The starting design is an 86-residue minibinder against a DUF3291 domain-containing protein from Halobacteria.

Target sequence: MDFAWKSFVEPDPQSELQGVVGYLHPLRYRTVPRVLWRTREIEAQLAESSGLIGYALRAKLPQKQFWAVAAWESDESLQTFVESNPHAEVRTALKREMEESWFQRFEVSGEEVPLDIDEALERV

Starting binder sequence: MEEEEEEEDLAELIKDLRKLKRYMRKKKKEYRKSKDPEESKKILKELERLRIILFFILMTIKVVAKKARARGGDGGSSVFFAFFLR

Folding the sequences together gives this model.
């Protein structure tokens, strides 16, 4: 099940952006609401941090597999966000509830937005 | 075992669904009472996020309930669906 790219900012085509692609594989189905609830806390942090260009999601619920791709205005904005709470604490807490989870960064230009999950997975 | 895990997961998912629905009703009420445009915008963004969570919880319940029904044969535990769909 693919969720179309949600755009928050229309980037300058020549701008240099920071992409991120990630994968989550929860241990249990009951973990899914916990993940989503924690993500909500992170999204509230995002709304005050600025820098999110857009994102897309993919879910295979029977297999408990989730992918995300996002574009950020800069590496600095992404890094500040990642190192700040609640994101830092949430990441640690959620990792215990995953069988596998990872996120990887890559450079993109504004003209490459919207990002595609399959293409992002090939870059990392 | 997988059967016991599925029943436990379903029960927890339904509990979380009910908690989420209660919280969403609270936020809708706050939105109707709000007179500050900036506060109203924040509540609407919160409600949008909650709707996404609701969608995923409902879909996850559907997946788990389908797995439980298939494993239990033709007479599966439909009482969870009746209780849930009330």
């Amino acid at each position: 099940m693919d969720f179309a790219w949600k755009s928050f900012v229309e980037p300058d085509p020549q701008s240099e952006l920071q992409g991120v692609v990630g994968y989550l594989h929860p241990l249990r189905y009951r973990t899914v609401p916990r993940v989503l609830w924690r993500t909500r806390e992170i999204e509230a942090q995002l709304a005050e941090s600025s820098g999110l260009i857009g994102y897309a999601l993919r879910a295979k619920l029977p297999q408990k597999q989730f992918w995300a791709v996002a574009a950020w205005e800069s590496d600095e904005s992404l890094q500040t966000f990642v190192e700040s709470n609640p994101h830092a604490e949430v990441r640690t807490a959620l990792k215990r509830e995953m069988e596998e989870s990872w996120f990887q960064r890559f450079e993109v230009s504004g003209e490459e937005v919207p990002l595609d999950i399959d293409e992002a997975l090939e870059r990392v | 075992m997988e059967e016991e895990e599925e029943e436990e997961d379903l029960a927890e998912l339904i509990k979380d669904l009910r908690k989420l629905k209660r919280y969403m009703r609270k936020k809708k009420k706050e939105y109707r009472k709000s007179k500050d445009p900036e506060e109203s915008k924040k509540i609407l963004k919160e409600l949008e996020r909650l709707r996404i969570i609701l969608f995923f919880i409902l879909m996850t319940i559907k997946v788990v309930a389908k797995k439980a029904r298939a494993r239990g044969g033709d007479g599966g535990s439909s009482v969870f669906f009746a209780f849930f769909l009330r």

The binder meets the target with its first two helices. Helix 1 brings an acidic cluster, including Glu8 and Asp9, to the target's Arg28 and Arg30, and sets Leu13 against target Arg30 and Pro33. Helix 2 lays mostly hydrophobic side chains across target Tyr29, Val32, Pro33, Leu36 and Trp37, with its Phe56 reaching Phe3, Ala59 and Leu61. Near the start of that helix, binder Glu46 and Arg49 form salt bridges with target Arg40 and Glu43, respectively.

All structures and outcomes here come from computation, not from experiment. Each mutant is built from and compared with the reference, the best design up to that point. Substitutions always refer to the binder.

## R49Y and I57F

Predicted affinity for the R49Y, I57F mutant goes down, so the starting design remains the reference. Binder Tyr49 hydrogen-bonds to target Thr39 and the backbone of Leu36, but gives up the arginine's salt bridge with Glu43. Binder Phe57 rests on target Pro33, as the isoleucine does. Elsewhere, helix 1 gains salt bridges to target Arg34, while binder Asp16 leaves Pro33 and Ile53 leaves Arg40. The larger phenylalanine may shift the fit, but the two substitutions cannot be judged separately.

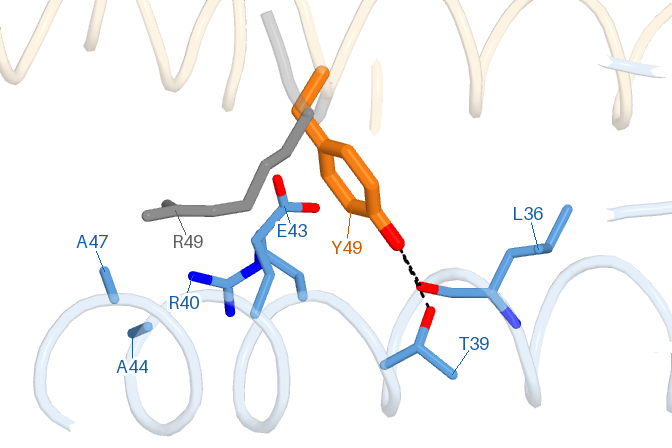
R49Y beside target Leu36, Thr39, Arg40 and Glu43, with the old side chain in gray, the new one in orange and target residues in blue. These views use one predicted model apiece and draw its polar contacts as dashes; the description keeps to bonds found in a majority of the models.

## L13Y and F55Y

The interface after L13Y and F55Y is predicted to be far less stable, and neither is kept. In the reference, binder Leu13 lies against target Arg30 and Pro33, and Phe55 against Met1. The mutant cannot be placed reliably on the target, so its contacts are unknown. Both substitutions add a hydroxyl to a nonpolar side chain, and position 13 also gains a bulky ring that may not fit.

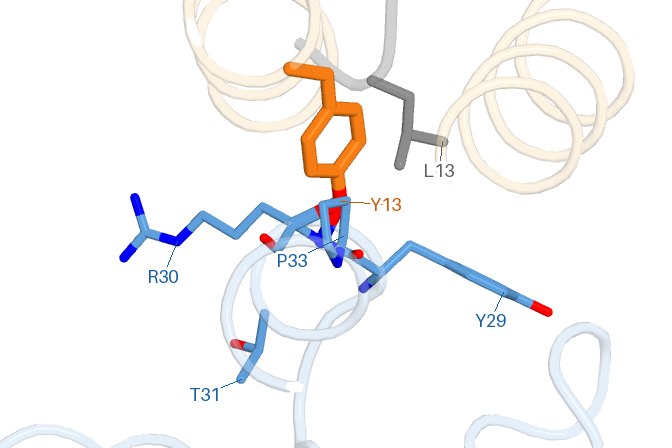
L13Y with target Tyr29, Arg30, Thr31 and Pro33.

## E12A and R49K

The E12A, R49K mutant is predicted to be the stronger binder and becomes the reference. Binder Ala12 keeps the glutamate's contact with target Arg30. Lys49 makes no lasting contact, whereas the arginine touches target Arg40 and pairs with Glu43. Binder Asp9 also loses its salt bridge to Arg30. These losses do not explain the gain. Alanine's preference for helices may help, as may moving a positive charge away from Arg40, but neither effect is isolated.

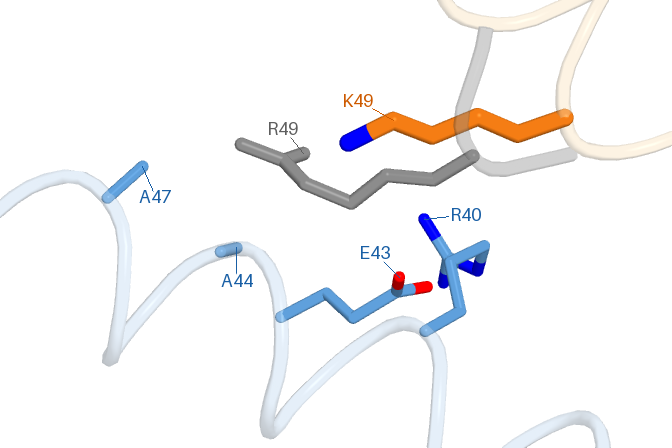
R49K with target Arg40, Glu43, Ala44 and Ala47.

## F56M

In silico, the F56M mutant's affinity improves greatly over the reference, which it replaces. Binder Phe56, in the middle of helix 2, sits among target Met1, Phe3, Leu36, Ala59 and Leu61. Methionine keeps all of these neighbors except Ala59, and binder Ile53 loses touch with target Trp37. The benefit therefore seems to come from fit: a flexible hydrophobic chain can probably follow this patch more closely than a rigid ring.

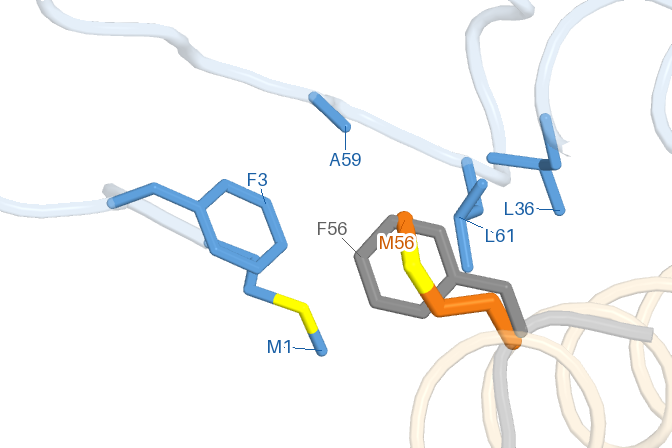
F56M among target Met1, Phe3, Leu36, Ala59 and Leu61.

## E5D and D9P

Predicted affinity for the E5D, D9P mutant drops sharply, and the reference stands. Binder Glu5 normally touches target Arg28. Asp9 lies along target Arg28, Tyr29 and Arg30, with a salt bridge to Arg28 and a hydrogen bond to the Tyr29 backbone. No dependable arrangement emerges for the mutant. Proline is the likelier cause, since it can make neither polar interaction and tends to break helices, although E5D is also present.

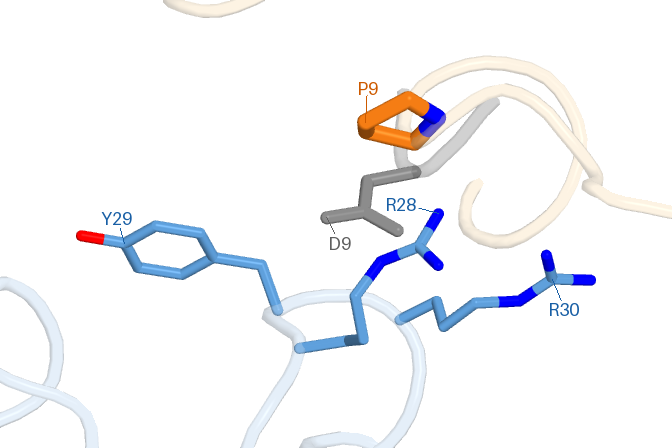
D9P laid onto the reference's pose, near target Arg28, Tyr29 and Arg30.

## I53M

The modelled interface after I53M is about as stable as before, so isoleucine stays. Binder Ile53 touches target Leu36 and Arg40, and methionine keeps these and reaches Trp37 as well. Either hydrophobic side chain seems to cover this part of the target helix adequately.

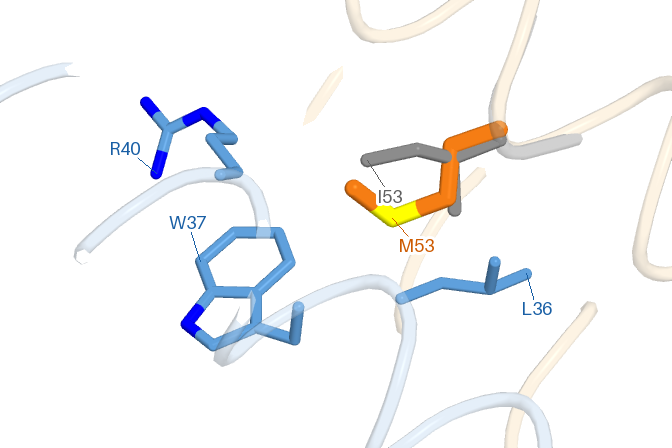
I53M with target Leu36, Trp37 and Arg40.

## E46R

The E46R mutant is expected to be the weaker binder and is set aside. Binder Glu46 forms a salt bridge with target Arg40, while arginine in its place finds no steady partner. The charge reversal removes an attraction and puts a positive group near another, which probably accounts for the decline.

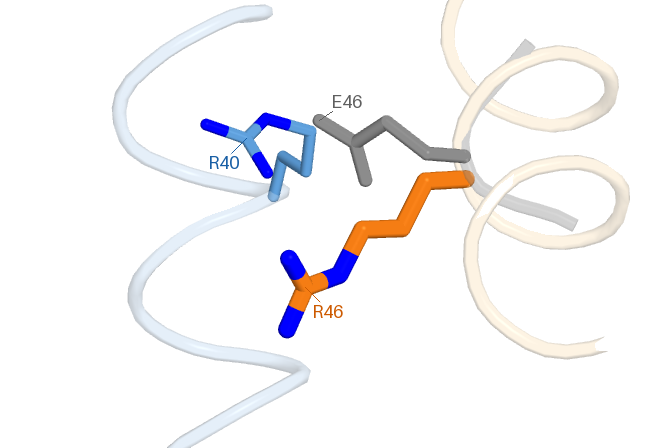
E46R with target Arg40.

## L13Q

In silico, the L13Q mutant's affinity falls far below that of the reference, so leucine stays. Binder Leu13 nestles against target Tyr29, Arg30 and Pro33, and with glutamine the binding geometry becomes uncertain. Glutamine is similar in size but polar, which suggests that this site needs a nonpolar surface. Together with the earlier mutant carrying L13Y, this points to a compact hydrophobic residue.

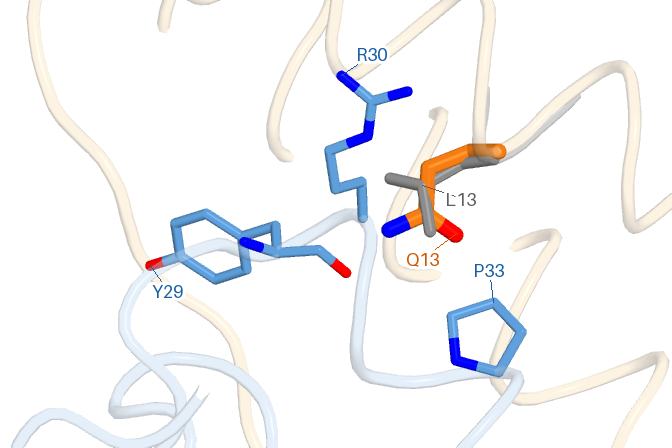
L13Q laid onto the reference's pose, near target Tyr29, Arg30 and Pro33.

## D9V and T60I

Predicted affinity for the D9V, T60I mutant goes down steeply, and neither substitution is carried forward. The mutant has no trustworthy placement on the target. Valine cannot reproduce binder Asp9's salt bridge to target Arg28 or its hydrogen bond to the Tyr29 backbone. Isoleucine adds bulk where binder Thr60 meets target Tyr29 and Val32. Either could be responsible, though the similar result with D9P casts suspicion on losing the aspartate.

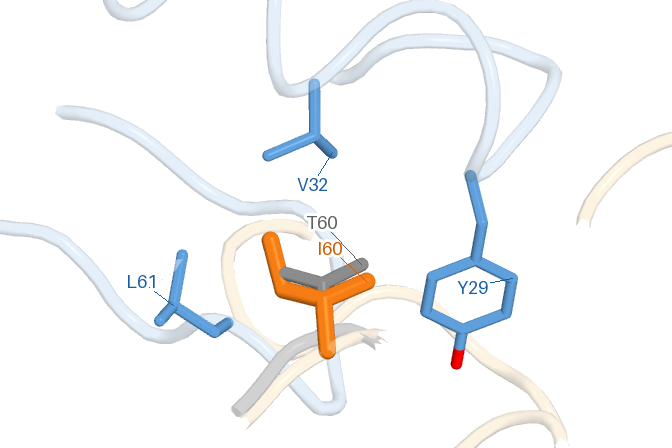
T60I laid onto the reference's pose, near target Tyr29, Val32 and Leu61.

## D16A and E46D

The interface after D16A and E46D is predicted to be more stable, and this mutant becomes the reference. The contacts hardly change: binder Ala16 still meets target Pro33, and Asp46 keeps the salt bridge to Arg40. Alanine plausibly suits a nonpolar proline ring better than a carboxylate does, and it also favors the helix. The shorter acid at position 46 could contribute too, so the credit belongs to the pair.

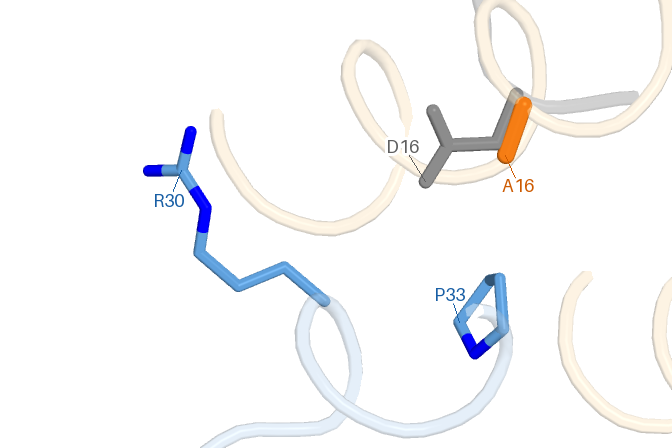
D16A with target Arg30 and Pro33.

## M56N and M59A

The M56N, M59A mutant is modelled as the weaker binder, leaving the reference unchanged. Binder Asn56 still touches target Leu36 and Leu61 but no longer reaches Met1 or Phe3. Ala59 only grazes target Leu61, which the methionine lies against, and binder Phe55 loses target Met1. Both substitutions remove hydrophobic surface from the same patch, the probable reason for the loss.

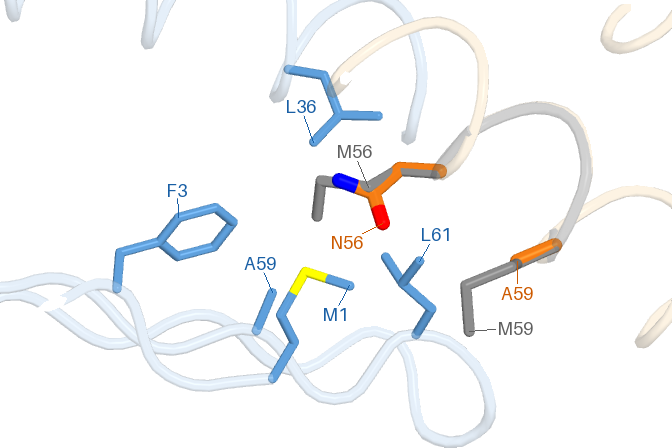
M56N and M59A with target Met1, Phe3, Leu36, Ala59 and Leu61.

## E5D and A12S

In silico, the E5D, A12S mutant's affinity is on par with the reference, and it is not adopted. Binder Asp5 stays against target Arg28 and adds a salt bridge to it, while Ser12 makes only faint contact with Arg30. The effects may be small or may cancel. Tolerance of E5D here supports proline as the main problem in the E5D, D9P mutant.

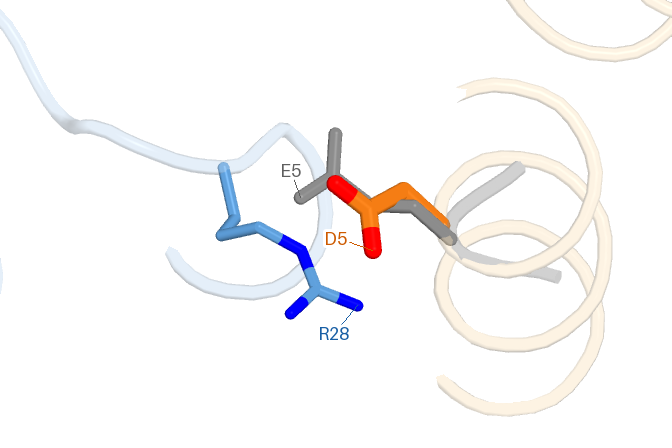
E5D with target Arg28.

## F55K

Predicted affinity for the F55K mutant stays about the same, so phenylalanine is retained. Lysine gives up the ring's contact with target Met1, but binder Met59 now touches that residue. Binder Lys49, which in the reference lies near the like-charged target Lys6, pairs with Glu43 instead. The ring at position 55 looks dispensable, which makes L13Y the likelier source of trouble in the L13Y, F55Y mutant.

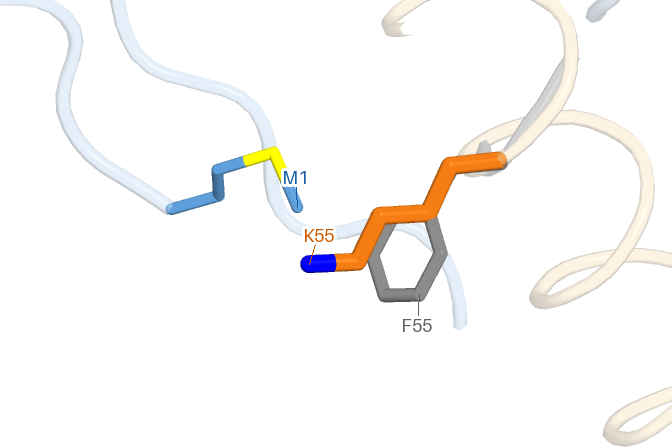
F55K with target Met1.

## T60V

The interface after T60V is computed to be about as stable as before, and the reference is kept. Valine, close to threonine in shape, stays against target Tyr29 and trades Val32 for Leu61. Binder Tyr23 gains a hydrogen bond to target Arg40, and Lys49 leaves Lys6 for Arg40 and Glu43, with no net benefit. The threonine hydroxyl appears unnecessary, although this does not show that the larger isoleucine would fit.

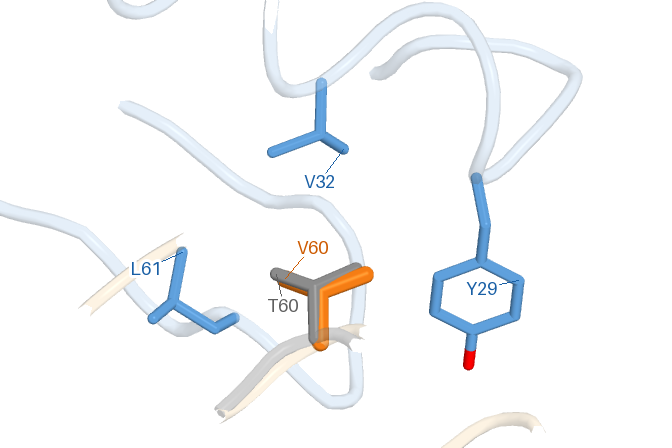
T60V with target Tyr29, Val32 and Leu61.

## V63I and S78V

The V63I, S78V mutant is predicted to bind neither more strongly nor more weakly, so it is not taken forward. Binder Ile63 keeps valine's contacts with target Tyr29 and Pro62 and adds Leu61. Position 78, in helix 3, has no persistent target contact as either residue. Binder Tyr23 and Lys49 rearrange as they do with T60V. There seems to be room for an extra carbon at position 63, but little reward for it.

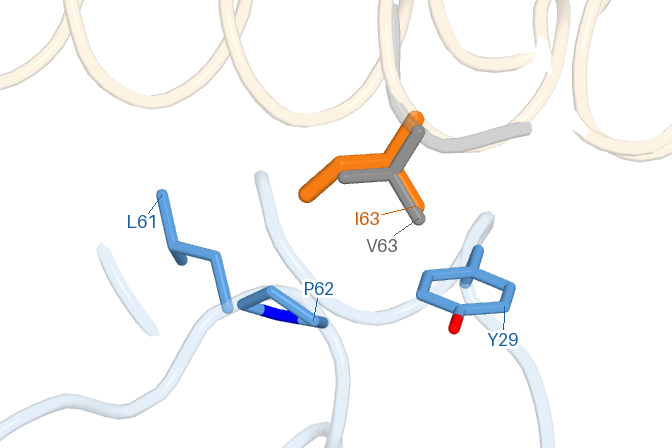
V63I with target Tyr29, Leu61 and Pro62.

## K45A and K67R

In silico, the K45A, K67R mutant's affinity roughly matches the reference, which stays in place. Binder position 45 does not engage the target before or after. Arg67 lies against target Tyr29 as the lysine does, so either long basic side chain seems to serve. New hydrogen bonds from binder Glu5 to target Arg28, through backbone, and from Tyr23 to Arg40 bring no clear gain.

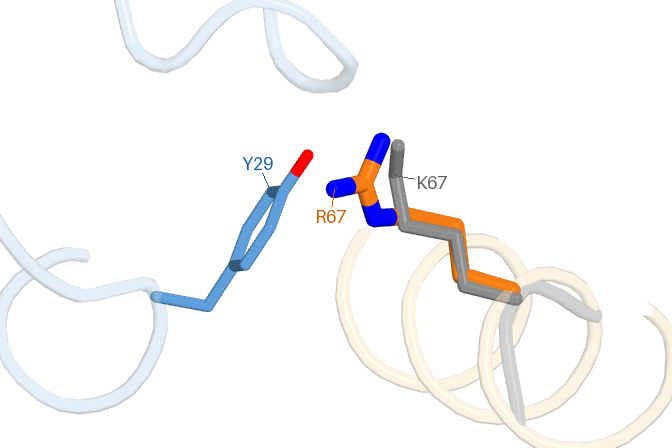
K67R with target Tyr29.

## E8L and K42A

Predicted affinity for the E8L, K42A mutant is essentially unchanged, and neither substitution is kept. Binder Leu8 loses glutamate's salt bridge to target Arg28 and only brushes Arg30, while position 42 remains out of steady contact. Binder Asp9 abandons Arg28 and the Tyr29 backbone to bond with the side chain and backbone of Arg30, and Glu5 also pairs with Arg30. The acidic cluster apparently compensates by switching arginines.

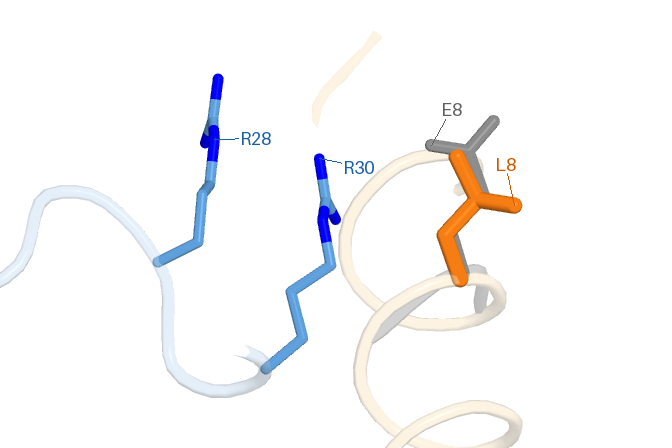
E8L with target Arg28 and Arg30.

## The final design

The best design overall carries E12A, D16A, E46D, R49K and F56M. It is predicted to bind far better than the starting design, and its interface is modelled with confidence.

Final binder sequence: MEEEEEEEDLAALIKALRKLKRYMRKKKKEYRKSKDPEESKKILKDLEKLRIILFMILMTIKVVAKKARARGGDGGSSVFFAFFLR

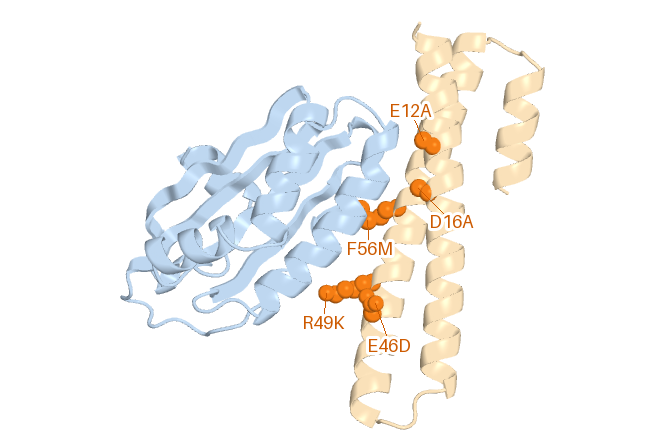
The final complex, with the target in pale blue, the binder in pale orange and side chains that differ from the start as orange spheres.

## What this target wants

The predictions favor a hydrophobic core with acidic residues at either end. Binder position 56 does best with methionine against target Met1, Phe3, Leu36 and Leu61, supported by Met59. Position 13 favors leucine against target Tyr29 and Pro33. The rest of the core allows some conservative variation: isoleucine or methionine at 53, threonine or valine at 60, and valine or isoleucine at 63.

At the ends, the predictions favor aspartate at binder position 9, facing the target's Arg28 to Arg30 stretch, and an acid at 46, facing Arg40. Alanines at 12 and 16 and lysine at 49 belong to the best design, though each arrives alongside another substitution. Positions 5, 8, 55 and 67 appear more forgiving.

The changes to avoid, on these predictions, are a polar residue at 13, a positive charge at 46, and shortening the side chains at 56 and 59 together. Tyrosine at 13, proline or valine at 9, and the R49Y, I57F pair are also suspect, on evidence from double mutants only. Extra contacts alone are a poor guide, since several mutants add hydrogen bonds or salt bridges with no predicted gain.